A phenylalanine projects from a helix of the target, the Roadblock/LC7 domain containing protein of Trichomonas vaginalis, near the exposed edge of a β-sheet. An 87-residue minibinder pairs its fourth strand with that edge and lays two helices alongside. All structures and changes in binding described here are predicted, not measured.

Target sequence: MSDIDAVLKNFGAQPGVIGSMVLKLNGQTVKSTFSDQETLKYAGLITEFVRKAKSSLENTLVSSPLNVIRIRSHKNEIIITPDNDYLLVVVQDASASP

Starting binder: MRKEIEVKKGNMYIEVYRDGEIDMYEVVVKINVKIGDDEIEIEIQMNVPEENLEEVIEFVLKNAYNLIEDYDIIYEIQKELEEEEEE

The predicted pose of the binder on its target:
């Protein structure tokens, strides 16, 4: 099991996690727990969002300092963790606290 | 880490933490945005060298929405997931 597979398995075991995926910034999906149709749509939207955020920061810095993005509604939260060219995306229930 | 800076401007909140003995800072930006009847919170965490800290804070204070452009499109994902859970 690769490091990516281990990371996704670990998140899937956590309470409240609705799904997760590993993407490349170019929009390619490496792994996903969502359906193929959902994965294709979400990968495109999320990578575009992250690329724009990184581009905005490049006007200020030589390299992107972006570490984590969290987008929380009152029902769920999307957590995006960039790591070089990869994005770790976790979607969890906002009320998942025990 | 120790919080060194705290700034609030309208719907935006910035916290800055120093990473121990190195000259790196964690900058946490929280922006609350309304979409229709819903409200979402967008949090962006950045690791910023000391030499760039003032520049980044100034950029964020002036141009926060450039960092979160297309947040309404991401909200569509959340709405779709909510509809699936209600079934």
């Amino acid at each position: 099991m690769s490091d990516i597979d281990a990371v996704l398995k670990n998140f899937g075991a956590q309470p409240g996690v609705i799904g997760s995926m590993v993407l490349k910034l170019n929009g390619q999906t490496v792994k996903s727990t969502f359906s193929d149709q959902e994965t294709l749509k979400y990968a495109g939207l999320i990578t575009e969002f992250v690329r724009k955020a990184k581009s905005s920061l490049e006007n200020t810095l030589v390299s992107s300092p972006l570490n984590v993005i969290r987008i929380r509604s009152h029902k769920n939260e999307i957590i995006i963790t960039p790591d070089n060219d990869y994005l770790l995306v976790v979607v969890q229930d906002a009320s998942a606290s025990p | 880490m120790r919080k060194e800076i705290e700034v609030k401007k309208g719907n935006m909140y910035i916290e800055v933490y120093r990473d121990g003995e190195i000259d790196m800072y964690e900058v946490v930006v929280k922006i609350n945005v309304k979409i229709g009847d819903d409200e979402i919170e967008i949090e962006i965490q950045m690791n910023v060298p000391e030499e760039n800290l003032e520049e980044v804070i100034e950029f964020v204070l002036k141009n926060a929405y450039n960092l979160i452009e297309d947040y309404d499109i991401i909200y569509e994902i959340q709405k779709e997931l909510e509809e699936e859970e209600e079934e």

Substitutions are always in the binder. Each variant is made from, and compared with, the reference: the best design so far, initially the starting binder.

Does the I40D/M46T/E80D/L81I variant lose affinity for the target?

Prediction: No, affinity is preserved, and the reference stays. On the binder's pairing strand, T46 still touches target L57 and hydrogen-bonds to the backbone of target P65, while D40 still meets target S73. In the second helix, D80 keeps the salt bridge to target K41, and I81 stays against target V91. Each replacement retains part of the old role.

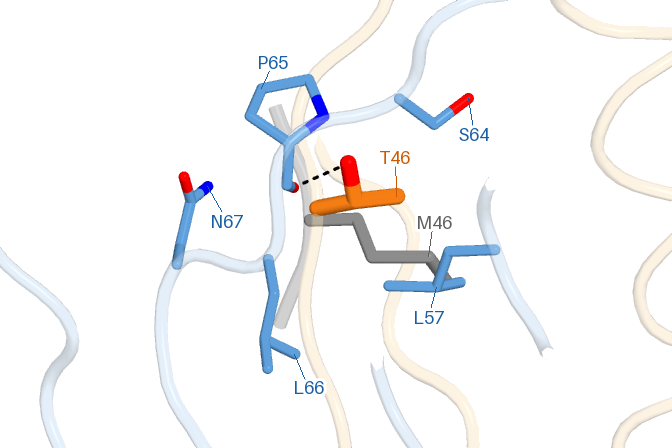
M46T near target L57, S64 and P65, with the old side chain gray, the new one orange and target residues blue. In every panel, a dashed line is a polar contact in that particular model; a bond that most other predictions lack is treated as absent in the text.

Does Q45D weaken or strengthen the binder's association with the target?

Prediction: It does neither. Aspartate keeps glutamine's backbone hydrogen bonds to target N67 and V68. Strand pairing uses main-chain atoms, which probably explains the tolerance for a shorter, charged side chain.

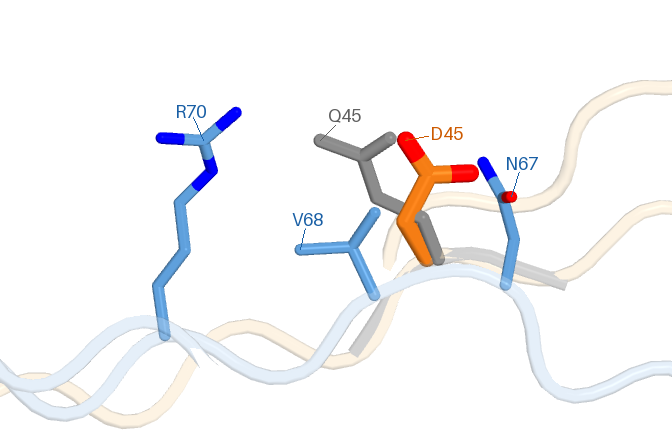
Q45D with target N67, V68 and R70.

Does the N47Q/E55N/N66S/I77S variant outperform the reference at binding?

Prediction: No, it underperforms. In the binder's second helix, I77 rests against target Y42, L45, I46 and I78, a largely nonpolar patch that small, polar serine hardly reaches. The first helix also loses its contacts from positions 55 and 66 to target T60 and S56, so the cost may be shared.

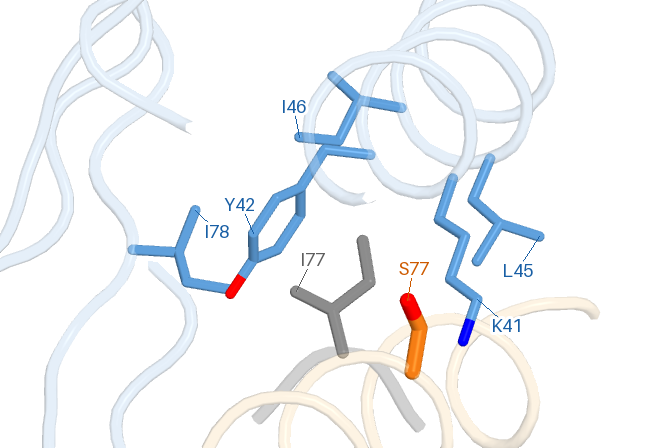
I77S with target Y42, L45, I46 and I78.

If the reference acquires E41P/N47T/Q78M/E85S, which way would binding move?

Prediction: Sharply downward, most likely. Binder Q78 hydrogen-bonds to target N76 and the backbone of target I71, whereas methionine only leans on target S73. Binder T47 loses the backbone bond to target P65. Proline 41 keeps a backbone bond to target R72 but may strain the strand. No single cause is isolated.

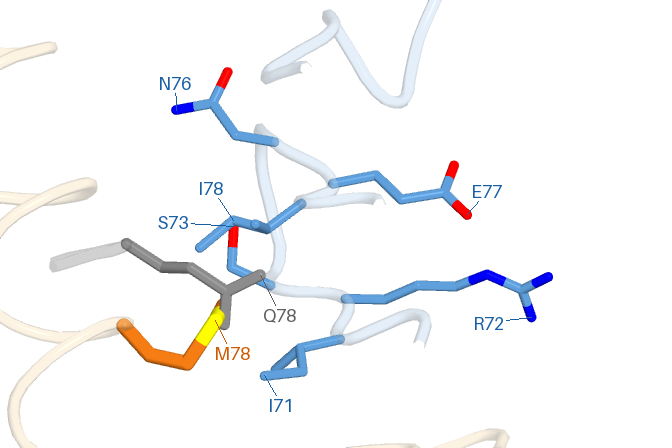
Q78M with target I71, S73 and N76.

Does the E39N/M46V/N47F/F59Y variant gain or lose affinity compared with the reference?

Prediction: Neither; affinity is conserved. Binder V46 still meets target L57, and F47 keeps the backbone bond to target P65. In the first helix, Y59 adds hydrogen bonds to target S56 but leaves target L57, possibly an even trade.

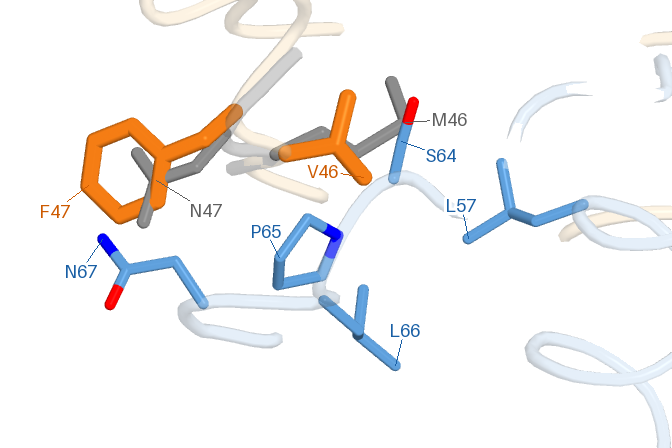
M46V and N47F with target L57, P65, L66 and N67.

Does the E41R/I42M/I77H/E85D variant lose affinity for the target?

Prediction: Yes, affinity is lost. The pose shifts, and of the isoleucine's partners, the more polar H77 keeps only target L45. Binder M42 reaches target F49, and R41 preserves strand pairing. Poorer coverage of the nonpolar patch is a plausible contributor.

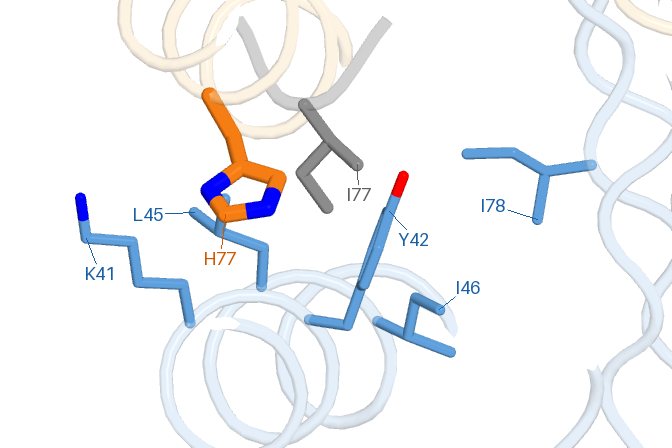
I77H with target Y42, L45, I46 and I78.

Does L81A weaken or strengthen the association?

Prediction: It weakens it. Leucine, late in the binder's second helix, nestles against target Y42 and V91. Alanine offers only a backbone hydrogen bond to target Y42. Since isoleucine was tolerated in an earlier combination, this position seems to need nonpolar bulk.

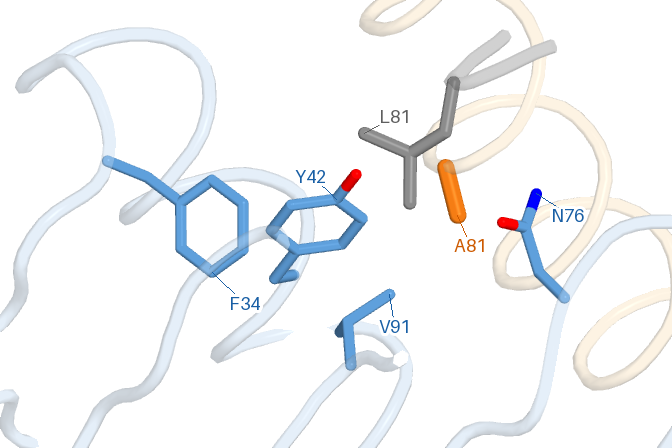
L81A with target Y42, N76 and V91.

Does the M46W variant outperform the reference at binding?

Prediction: No, they perform alike. Tryptophan keeps methionine's contacts with target L57 and P65 and adds target L66. With threonine and valine also accepted, this strand position appears to have room for varied shapes without rewarding size.

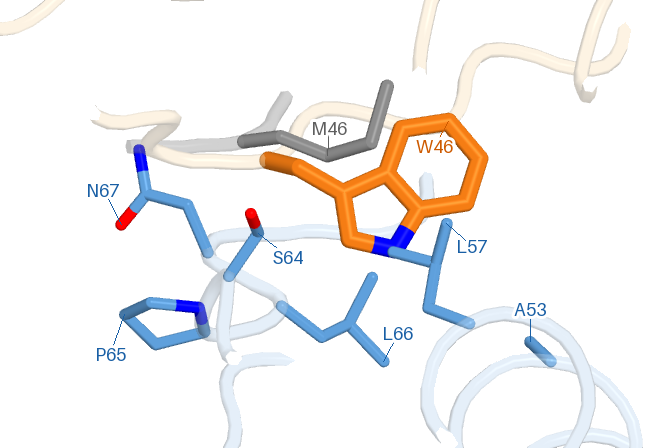
M46W with target L57, P65 and L66.

If the reference acquires D38Y/Q45T/D70W/I74W, which way would binding move?

Prediction: Downward, most likely. Binder I74, in the second helix, fits among target L45, I46, F49 and I71; tryptophan keeps only the last and reaches target I78, suggesting a poor fit. In the preceding loop, W70 touches target F49 but forfeits aspartate's salt bridge to target K52. Either change could contribute.

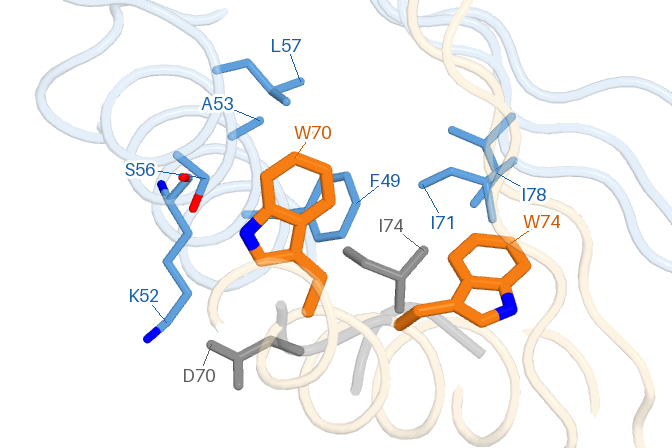
I74W and D70W with target F49, K52, I71 and I78.

Does the E80I variant gain or lose affinity compared with the reference?

Prediction: It gains affinity and becomes the reference. Glutamate in the second helix forms a salt bridge with target K41 and a hydrogen bond with target Y42. Isoleucine instead lies against target Y42, L45 and I78. The pose shifts, bringing binder I42 onto target F49 and binder I44 onto target L57 and L66. Burying nonpolar surface seems worth more here than the polar links, which compete with water.

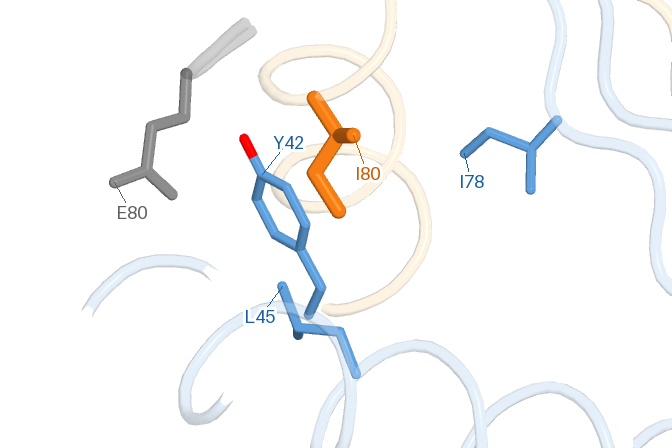
E80I with target Y42, L45 and I78, the old binder laid onto the new pose.

Does the I40V/E55I/L67V/E82D variant lose affinity for the target?

Prediction: No, it gains affinity, and all four substitutions join E80I in the reference. In the binder's first helix, V67 keeps leucine's contacts with target F49 and A53 and exchanges target K52 for L57, a more hydrophobic partner. Binder E69 gains a salt bridge to target K52, and D82 adds a hydrogen bond to the backbone of target K75. Binder V40 and I55 only graze the target. The credit belongs to the set.

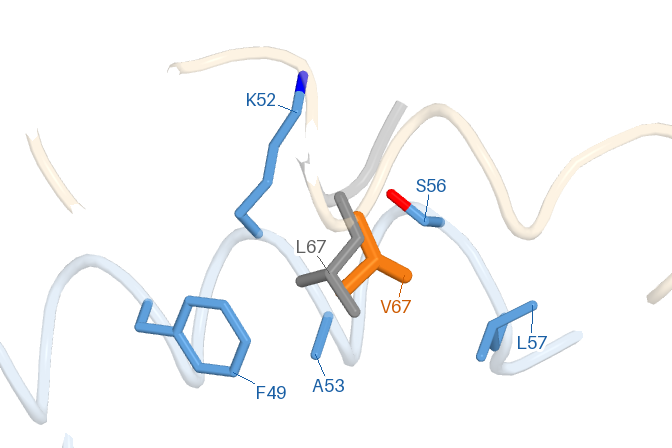
L67V with target F49, K52, A53 and L57.

Does I73T weaken or strengthen the association?

Prediction: It does neither, so the reference stays. Isoleucine in the second helix touches target E48 and F49, while threonine hydrogen-bonds to target E48. Where charged and nonpolar surfaces meet, either chemistry appears to serve.

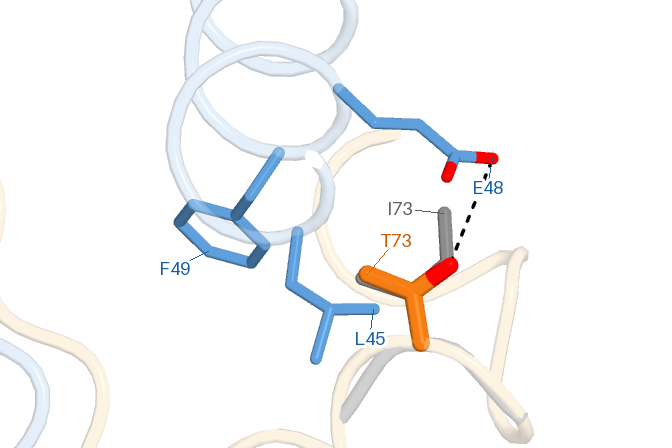
I73T with target L45, E48 and F49.

Does the E39D/N52H/A64L/V67A variant outperform the reference at binding?

Prediction: No, it underperforms. Binder A67 gives up valine's contacts with target F49, A53 and L57 and touches only target K52. Nearby, binder L64 reaches target A53 and S56, but binder I44 leaves target L57 and L66. The hydrophobic packing may be disturbed by both the smaller residue and its enlarged neighbor.

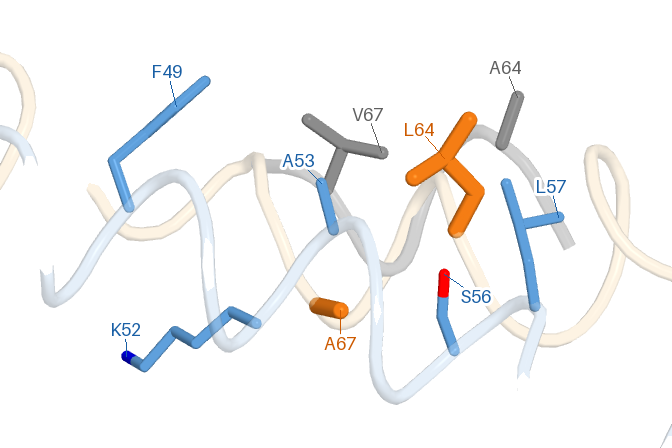
V67A and A64L with target F49, K52, A53, S56 and L57.

If the reference acquires A64E/I73V/I80V/E83V, which way would binding move?

Prediction: Steeply downward, most likely. Binder V80 retains isoleucine's current partners, target K41 and Y42, while V73 loses target F49 and E64 puts a charge where alanine grazed target L57. Binder I44 again leaves target L57 and L66, and binder E43 loses its salt bridge to target R70. These contacts do not fully explain so large a drop.

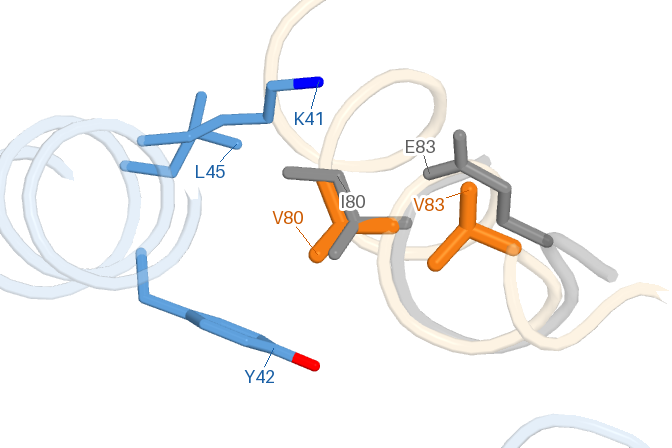
I80V and E83V with target K41, Y42 and L45.

Does the E43R/I44D/Q78E/E83D variant gain or lose affinity compared with the reference?

Prediction: It loses a great deal, and no reliable bound arrangement emerges. Judging from the reference, R43 would replace the salt bridge to target R70 with repulsion, and D44 would bury a charge among target L57, L66 and I69. Both explanations are inferences.

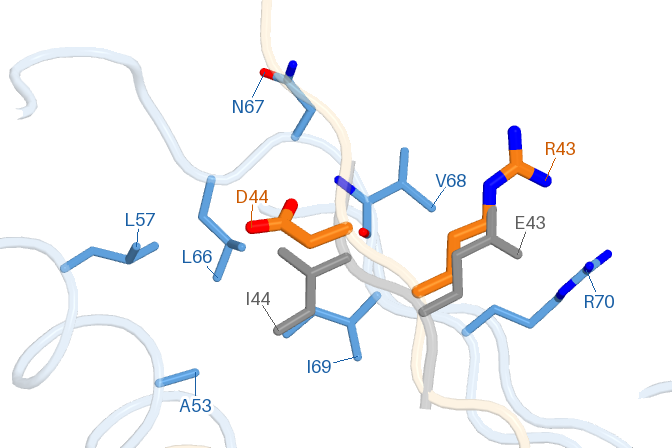
I44D and E43R with target L57, L66, I69 and R70.

Does the I44S/I77M/Q78L/L81A variant lose affinity for the target?

Prediction: Yes, much affinity is lost. Binder S44 scarcely reaches isoleucine's hydrophobic partners. Binder L81 now sits against target I71, S73, N76, E77 and I78, and alanine keeps only target N76 from that group. Binder M77 and L78 both add contacts, which points to the two shortened side chains, though only L81A has been tested alone.

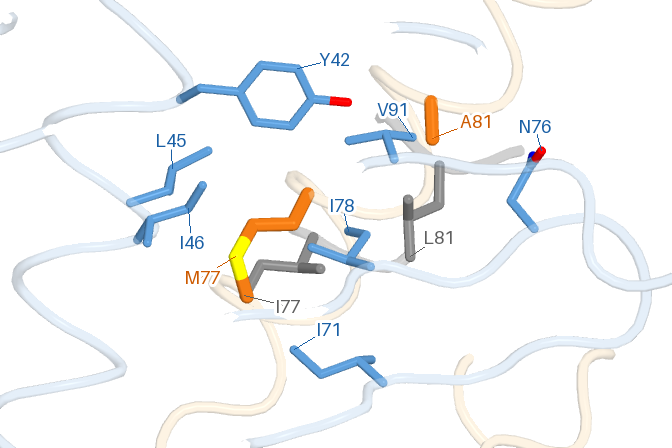
L81A and I77M with target Y42, L45, I71, N76 and I78.

Does I42K/M46G/L81F/E84S weaken or strengthen the association?

Prediction: It weakens it greatly, leaving no trustworthy model of the complex. Binder K42 would bring a charge to target F49, G46 could loosen the pairing strand, F81 may crowd leucine's site, and S84 cannot keep the salt bridge to target K75. Their shares are unknown.

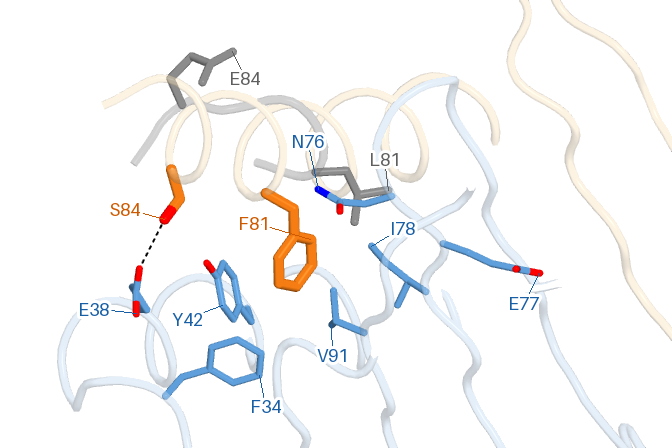
L81F and E84S with target Y42, N76, E77 and I78.

The best design overall carries I40V/E55I/L67V/E80I/E82D. It is predicted to bind far better than the starting binder, with a confidently modelled interface.

Final binder: MRKEIEVKKGNMYIEVYRDGEIDMYEVVVKINVKIGDDEVEIEIQMNVPEENLEIVIEFVLKNAYNVIEDYDIIYEIQKILDEEEEE

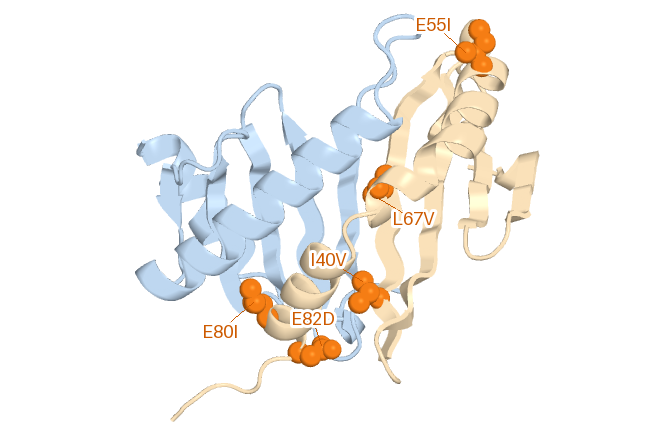
The final complex, with the target pale blue, the binder pale orange and side chains that differ from the start as orange spheres.

The predictions favor a binder that pairs its backbone with target N67, V68, R70 and R72 and covers the neighboring hydrophobic surface with medium-sized aliphatic side chains. Binder I42 and V67 meet target F49, I44 meets target L57, L66 and I69, and I77 meets target L45, F49 and I71. The clearest evidence, from single substitutions, favors isoleucine over glutamate at binder position 80, beside target Y42, and leucine over alanine at 81.

Around this core, the favored design sets acidic residues at binder positions 43, 69 and 84 against target R70, K52 and K75. Binder positions 45, 46 and 73 accept some variety. The predictions argue against shrinking position 81 and, less directly, against small or polar residues at 44 and 77, alanine at 67, large aromatics at 74 or 81, and positive charge at 42 or 43.